Side-chain replacements in an antibody Fv against an Enterococcus DUF739 family protein

The target was a DUF739 family protein from Enterococcus: MMVLYRKPNSLEGKRVKKIDIVYDYELLKDKISEKGLTQETLAPKLNMSRTSLNLKMNSKSNFTQTEIKVMAELLNIPSKELGNYFFKGFVRKNVQNIGEVI

The starting Fv, with its heavy (H:) and light (L:) chains each numbered sequentially, was: VH: QVQLQESGPGLVKPSQTLSLTCSFSGFSLSIDGINVGWIRQPSGKGLEWLAHIGYADYKNYNPSLKSRLTISKDTSKNQVSLKITSVTAADTAVYFCARSRMAKDYFDSWGQGTLVTVSS VL: DIQMTQSTSSLSASVGDRVTITCRASQSVANFLNWYQQKPGKAVKLLIYWASKLQSGVPSRFSGSGSGTDYTLTISSLQQEDFATYFCQQEYGYLLTFGQGTKLEIK

Folding the sequences together gives this model.
Amino acid sequence: MMVLYRKPNSLEGKRVKKIDIVYDYELLKDKISEKGLTQETLAPKLNMSRTSLNLKMNSKSNFTQTEIKVMAELLNIPSKELGNYFFKGFVRKNVQNIGEVI
Amino acid sequence: QVQLQESGPGLVKPSQTLSLTCSFSGFSLSIDGINVGWIRQPSGKGLEWLAHIGYADYKNYNPSLKSRLTISKDTSKNQVSLKITSVTAADTAVYFCARSRMAKDYFDSWGQGTLVTVSS
Amino acid sequence: DIQMTQSTSSLSASVGDRVTITCRASQSVANFLNWYQQKPGKAVKLLIYWASKLQSGVPSRFSGSGSGTDYTLTISSLQQEDFATYFCQQEYGYLLTFGQGTKLEIK
Repeated sequence: MMVLYRKPNSLEGKRVKKIDIVYDYELLKDKISEKGLTQETLAPKLNMSRTSLNLKMNSKSNFTQTEIKVMAELLNIPSKELGNYFFKGFVRKNVQNIGEVI
Repeated sequence: QVQLQESGPGLVKPSQTLSLTCSFSGFSLSIDGINVGWIRQPSGKGLEWLAHIGYADYKNYNPSLKSRLTISKDTSKNQVSLKITSVTAADTAVYFCARSRMAKDYFDSWGQGTLVTVSS
Repeated sequence: DIQMTQSTSSLSASVGDRVTITCRASQSVANFLNWYQQKPGKAVKLLIYWASKLQSGVPSRFSGSGSGTDYTLTISSLQQEDFATYFCQQEYGYLLTFGQGTKLEIK
């Protein structure tokens, strides 16, 4: 499931925002819990604050490629499953209707 | 080949600042999701983790010692440094630097250690 | 804070013996448990990580097992070079803590 679309957040003098994707991390949350971890214990392992991890889990910030790779190793997620854990997502409906993908 | 080597003052007087340097080769601190940390061992005792530093300059400190510790890196020189302020005899130990990977807080390569004695 | 306890501080065994060293955590560490070997004047060596995974270059006579709070390092056939002190370490918590060590003496 892939979505591609972005609107500029354009007022005079303001920065334009790019494509805004909301990721479905329910499988990831389940795997974290299955491993006995919480966001509090996981965040420092990823060299980030609990607040930063929370923002990423809520799609307010993106995981880096390095963070995804090391999380997959830590959680024993096979490479063929990375899409299901990290890349299922949707474009927010507030973007212009130019090239929406389901 | 991964190698780490500690250097330190050997002898430090009480109340002074202990400064340690870890020089390493065979890896880069900033690109590969790698941490370098410090562990110490007082004579006849077990190992105590002190701090580590890694990707994006994120630092982790032993909470009981955090107020006295400063870890830093110089990526261009392949060095990590540790400072311990206000030392006492309890800080007498062999100091090791060691490598870990991000999300893998096991130390897969260690230096040989350097003895620091705090003596009046 | 998670305390790691190695109940045996010193252990004597002969070459060829099967040796076990135990480590107990004050709470579950969810297999985030590592084992190290330390010889006098030498760099510390990682043996086992995440309870049971063998580090590259470590002889297969070393193995790890356990779960929850109780973990074991096993040497299936002790060699002369295995004289050392062995430490467990947990990485479940933020504060990384080590057991106090078990000194293995070869008769």

All structures and binding outcomes described here were predicted by computation, and none was measured experimentally.

The first candidate carried L:E91D in CDR-L3, and the modelled interface deteriorated. The shorter aspartate kept the backbone hydrogen bond to target K45 but lost the salt bridge. H:D105 also lost its salt bridge to that lysine, and H:Y58 its hydrogen bond to the backbone of target M48, so the cost may have come from this wider disturbance.

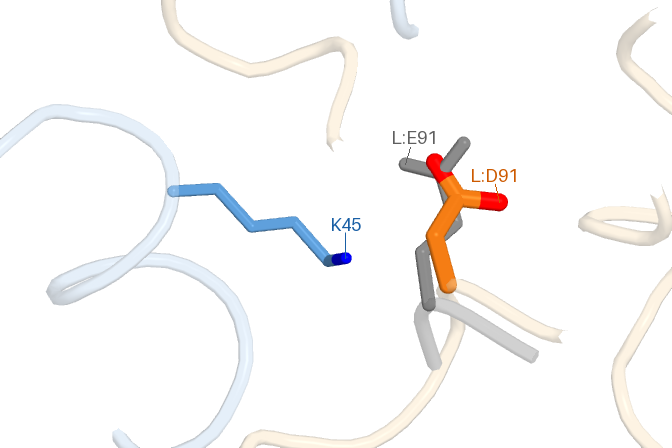
L:E91D beside target K45, with the old side chain in gray, the new one in orange and the target in blue. Dashes in these pictures mark polar contacts in a single prediction; the text counts only contacts that most of the models share.

The next combined H:N35E in CDR-H1, H:M102V in CDR-H3 and L:E91S, and was strongly disfavored by the calculation. In the parent, meaning the best design so far, H:N35 hydrogen-bonded to target N47, and H:M102 lay against target L46, N47, T66, E67 and V70. The candidate could not be placed reliably on the target, and no single replacement could be blamed.

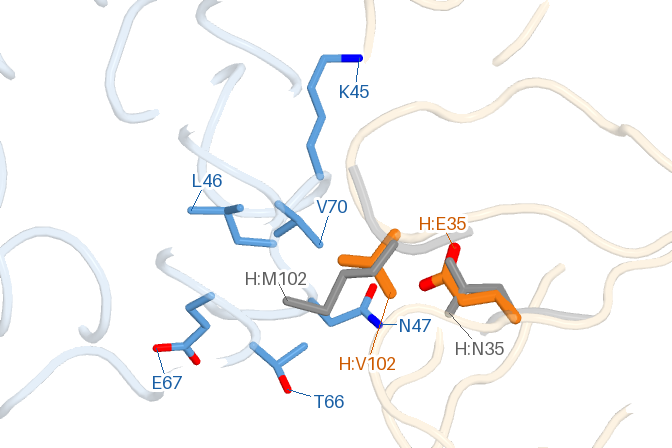
H:M102V and H:N35E laid onto the parent's pose, with target K45, L46, N47, T66, E67 and V70.

With H:N35E joined instead by H:Y58Q in CDR-H2 and L:F32W in CDR-L1, the modelled interface deteriorated sharply. The parent's H:Y58 had rested on target N47 and M48, and its L:F32 on target L37 and L74. Again no dependable binding geometry emerged. H:N35E was common to both unplaced candidates, but was never tested alone.

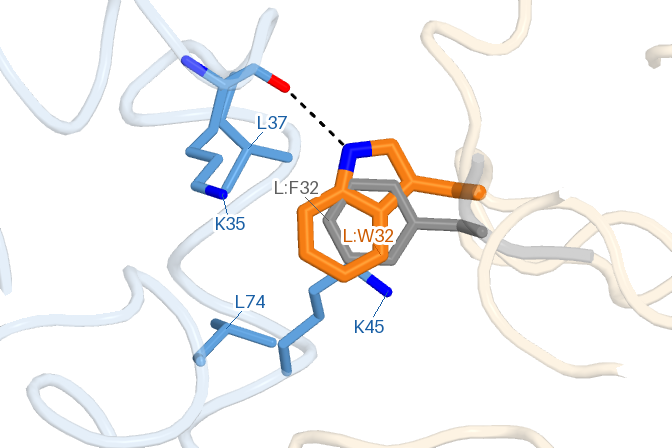
L:F32W with target K35, L37, K45 and L74.

H:A56N, in CDR-H2, improved the modelled interface. Alanine had made no lasting contact, whereas asparagine hydrogen-bonded to both the backbone and the side chain of target N47. An amide can donate and accept hydrogen bonds, which probably made it a good partner for another asparagine. Elsewhere, H:D32 gained a hydrogen bond to target T66, and H:A103 settled against target L74. This candidate became the parent.

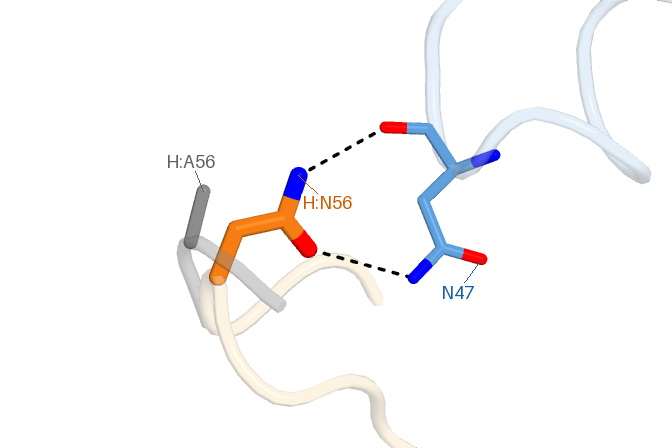
H:A56N with target N47.

The calculation strongly disfavored H:Y58R. Tyrosine had covered target N47, M48 and S49 and hydrogen-bonded to the M48 backbone. Arginine gave no trustworthy pose to inspect, but a flexible, charged chain was plausibly a poor substitute for a flat ring.

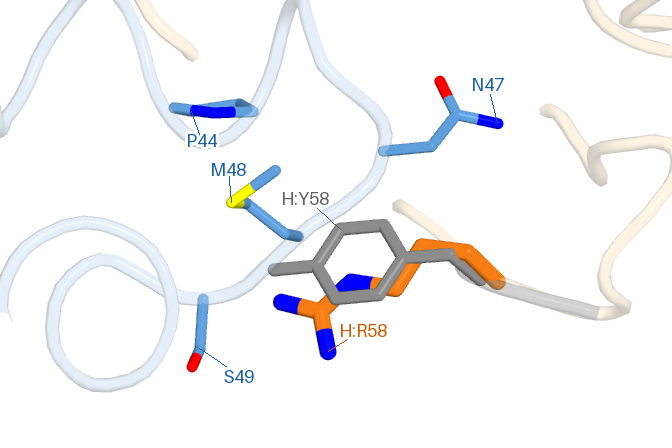
H:Y58R with target P44, N47, M48 and S49.

A candidate with H:Y58F, L:A30G in CDR-L1 and L:E91D came out about level with the parent and was not carried forward. Phenylalanine lost the hydrogen bond but still covered target N47, M48 and S49, suggesting that the ring mattered more than the hydroxyl. L:G30 gave up a glancing contact with target K35 and G36. L:D91 again lacked the salt bridge to target K45, though this combination showed no net cost.

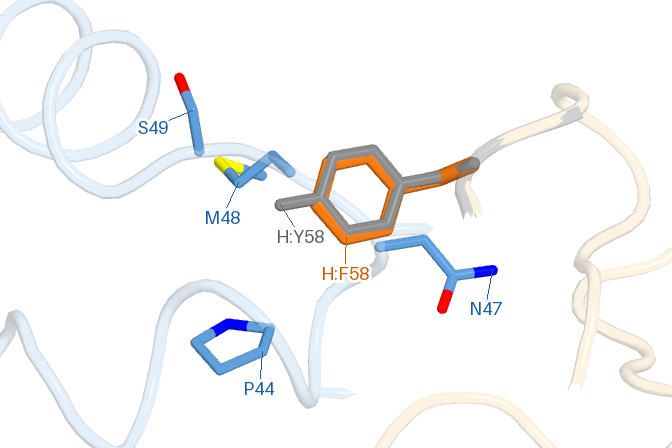
H:Y58F with target P44, N47, M48 and S49.

When the CDR-H3 replacements H:M102Q and H:K104R accompanied L:E91D, the modelled interface deteriorated greatly. Glutamine stayed against target L46, N47 and V70 and added a hydrogen bond to the L46 backbone, but left T66 and E67. Arginine preserved the salt bridge to target E73, while L:D91 lost the one to target K45. A polar amide beside leucine and valine may have been costly to strip of water, although its effect was not isolated.

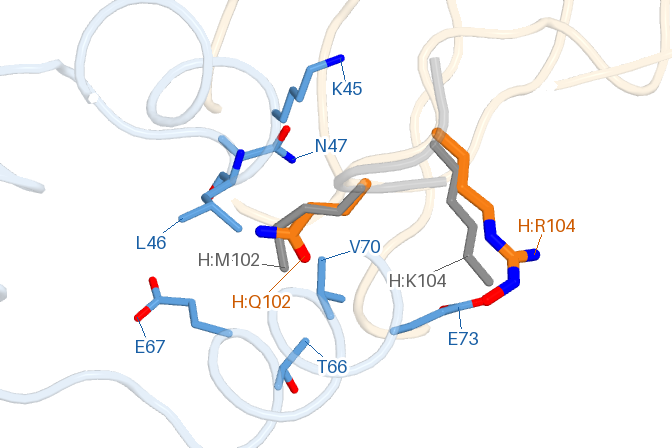
H:M102Q and H:K104R with target K45, L46, N47, T66, E67, V70 and E73.

L:E91S alone made little difference to the calculation, and the parent was retained. Serine kept the backbone hydrogen bond to target K45 without the salt bridge. Meanwhile H:A103 gained packing against that lysine and L:Y92 a backbone hydrogen bond to it, perhaps in compensation. The charge of L:E91 thus appeared dispensable in this parent.

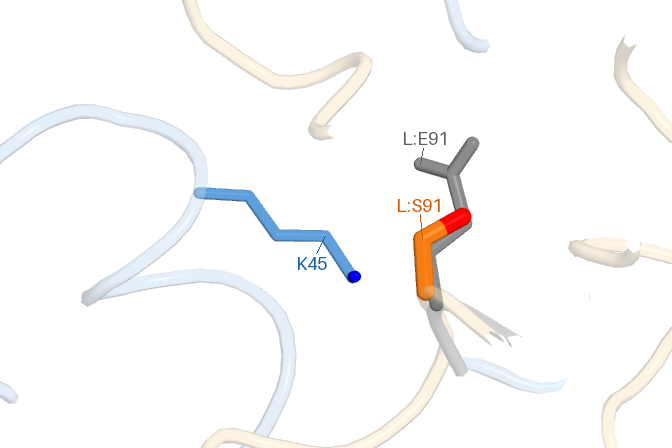
L:E91S with target K45.

H:Y58N was disfavored by the calculation. Asparagine still touched target N47, but the packing on target M48 and S49 and the backbone hydrogen bond were gone. The small polar side chain apparently could not span the surface that the ring had covered.

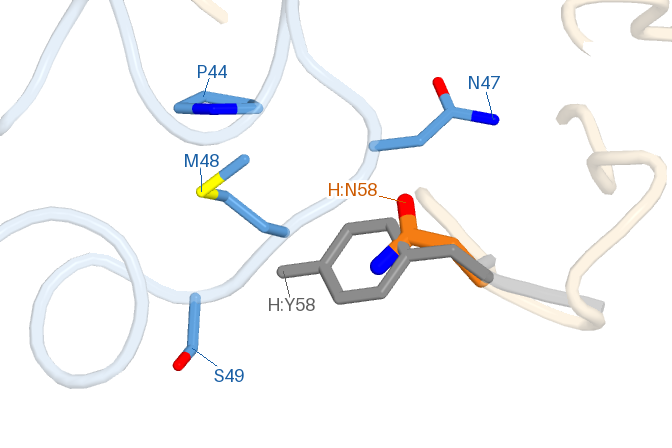
H:Y58N with target P44, N47, M48 and S49.

With H:Y58T, the modelled interface deteriorated severely. Threonine also retreated to target N47, and a new hydrogen bond to that residue's backbone did not make up the loss. This fitted a need for an aromatic ring, although the contacts did not explain why threonine fared worse than asparagine.

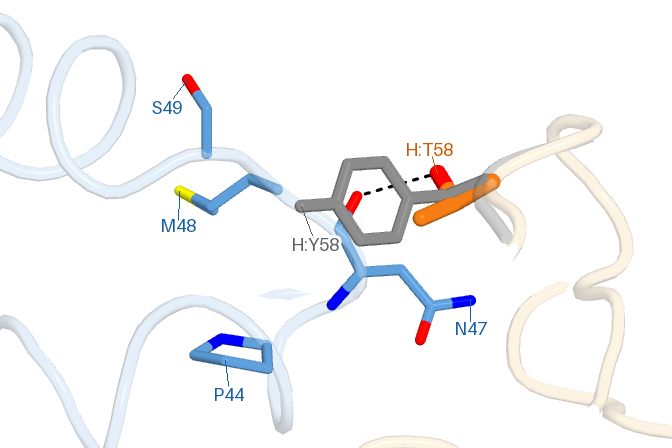
H:Y58T with target P44, N47, M48 and S49.

The calculation disfavored H:N56E. The hydrogen bonds to target N47 disappeared, and glutamate found no stable partner. Its side chain is longer than asparagine's, charged and unable to donate a hydrogen bond, any of which could have spoiled the pairing. New packing between L:F32 and target K45 did not offset the change.

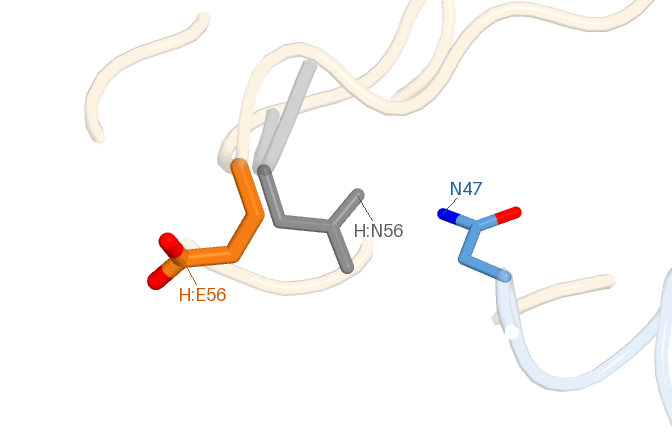
H:N56E with target N47.

The CDR-H1 replacements H:G33D and H:N35D were combined with H:M102V, and the modelled interface deteriorated. H:D33 formed a salt bridge with target K69, and H:D35 kept a hydrogen bond to target N47, but valine retained only target V70 from methionine's broad footprint. Elsewhere, H:Y55 gained packing on target T66, as did H:A103 and L:F32 on target K45, while L:Y92 lost its packing on target G36. The cost could not be assigned to any one replacement.

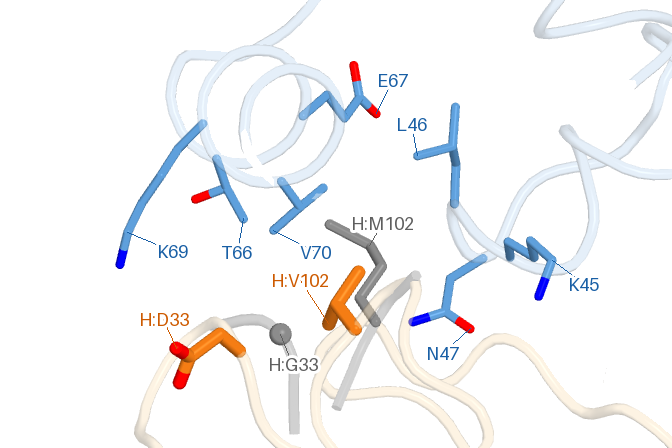
H:M102V and H:G33D with target K45, L46, N47, T66, E67, K69 and V70.

L:G93S, in CDR-L3, was favored by the calculation and passed into the parent. Neither glycine nor serine touched the target consistently. L:F32 gained packing on target K45, and H:Y58 lost its hydrogen bond to target M48, changes that did not clearly explain the result. Serine allows fewer backbone conformations than glycine and may have steadied the loop.

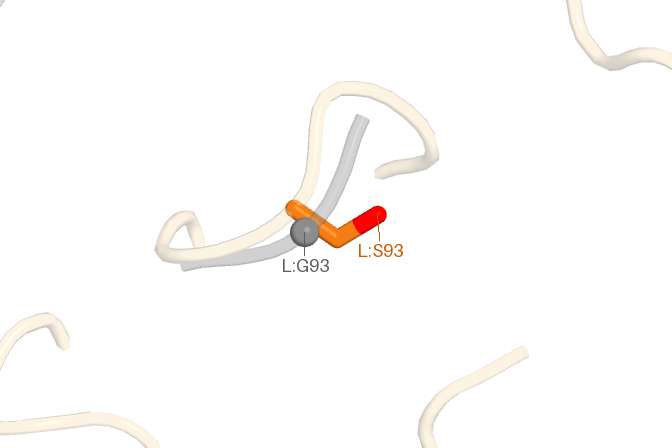
L:G93S, with the old binder laid onto the new pose and no target residue near enough to draw.

Tested alone, H:G33D was neither favored nor disfavored, so the parent stood. Glycine had only grazed target T66, whereas aspartate formed a salt bridge with target K69. Charge pairs near solvent often repay little more than the cost of displacing water, which may have been the case here.

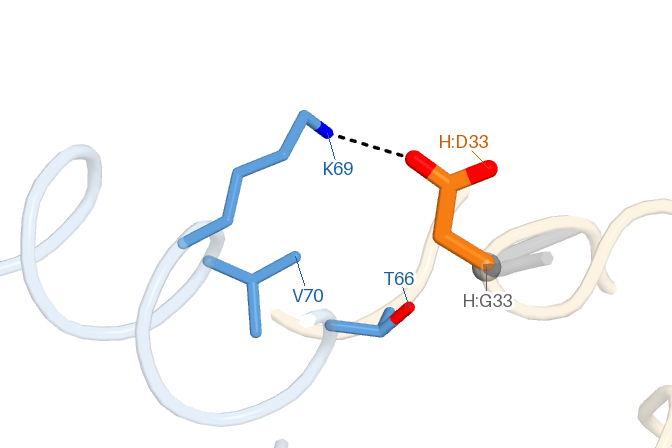
H:G33D with target T66, K69 and V70.

The combination of L:A30G with the CDR-L3 replacements L:E91S and L:Y92G was heavily disfavored by the calculation. L:Y92 had lain against target L37 and T41 and hydrogen-bonded to the backbone of target G36, but glycine merely brushed T41. Target K45 lost its salt bridge to L:E91 and its packing with L:F32, although H:Y58 regained its hydrogen bond. Since the other two replacements had appeared in neutral candidates, removal of the tyrosine was the likeliest cause, though an unproven one.

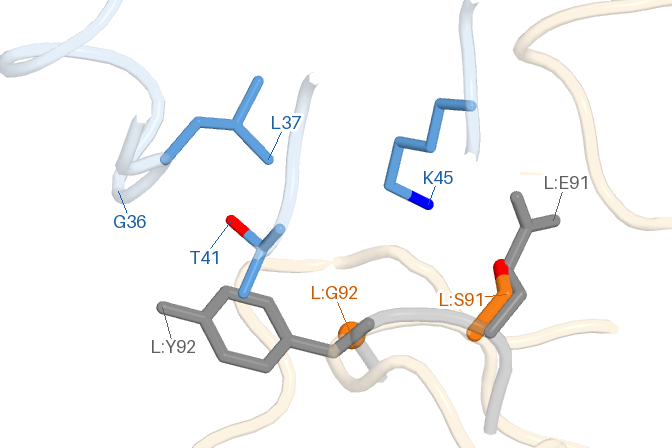
L:Y92G and L:E91S with target G36, L37, T41 and K45.

With H:N60D in CDR-H2, H:M102V and L:L95P in CDR-L3, the modelled interface improved, and all three entered the parent. Valine this time reached target L46 and N47 as well as V70, giving up methionine's contacts with T66 and E67. H:D60 came into faint contact with target P44, while L:P95, like the leucine before it, had no regular partner. New packing joined H:Y55 to target T66, H:A103 to target V70 and L:Y94 to target K45. Valine and proline both restrict loop motion and may have helped seat their neighbors, but the gain could be credited only to the set.

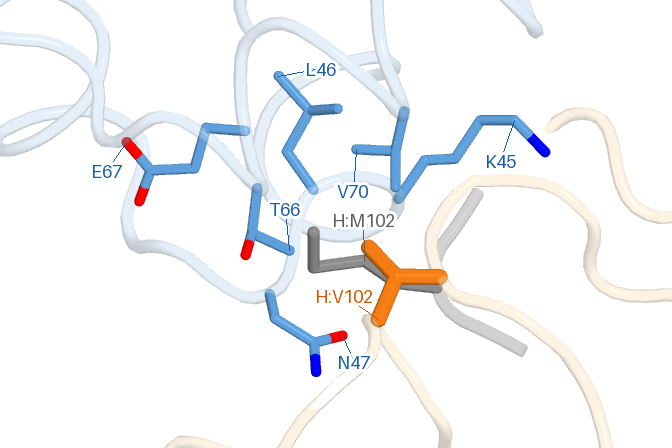
H:M102V with target K45, L46, N47, T66, E67 and V70.

L:F32N, in CDR-L1, caused a large deterioration of the modelled interface. Phenylalanine had nestled among target K35, L37, K45 and L74, and asparagine held none of them. Packing also vanished between H:A103 and target V70, L:W50 and target L74, and L:Y92 and target L37. The ring, well suited to leucines and the hydrocarbon stems of lysines, seemed to organize a whole hydrophobic cluster.

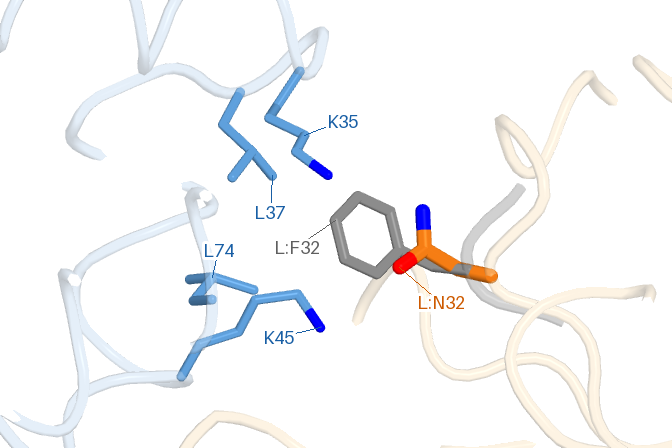
L:F32N with target K35, L37, K45 and L74.

The best design of the series carried H:A56N, H:N60D, H:M102V, L:G93S and L:L95P. The calculation strongly favored it over the start, and its interface was predicted with confidence.

Its sequence was: VH: QVQLQESGPGLVKPSQTLSLTCSFSGFSLSIDGINVGWIRQPSGKGLEWLAHIGYNDYKDYNPSLKSRLTISKDTSKNQVSLKITSVTAADTAVYFCARSRVAKDYFDSWGQGTLVTVSS VL: DIQMTQSTSSLSASVGDRVTITCRASQSVANFLNWYQQKPGKAVKLLIYWASKLQSGVPSRFSGSGSGTDYTLTISSLQQEDFATYFCQQEYSYPLTFGQGTKLEIK

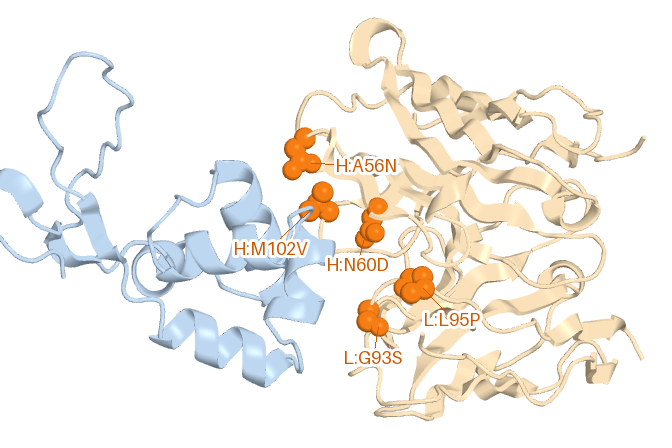
The whole final complex, with the target in pale blue, the binder in pale orange and the side chains that differ from the start as orange spheres.

Taken together, the predictions favored aromatic rings at L:F32 and L:Y92, on the surface around target L37, and at H:Y58, over target N47 and M48. They favored neutral amides at H:N56 and, less certainly, H:N35 as partners for target N47, and a nonpolar side chain such as H:V102 against target L46 and V70. H:A103, L:W50, H:Y55 and L:Y94 extended the packing, while L:S93 and L:P95 may have shaped their loop. Salt bridges linked H:D105 and L:E91 to target K45 and H:K104 to target E73, although serine could stand in for L:E91 and an added bridge to target K69 brought no predicted gain. The calculation disfavored nonaromatic replacements of H:Y58, asparagine in place of L:F32 and glutamate in place of H:N56. Aspartate in place of L:E91 was at best tolerated, and H:N35E, H:M102Q and L:Y92G appeared only in strongly disfavored combinations.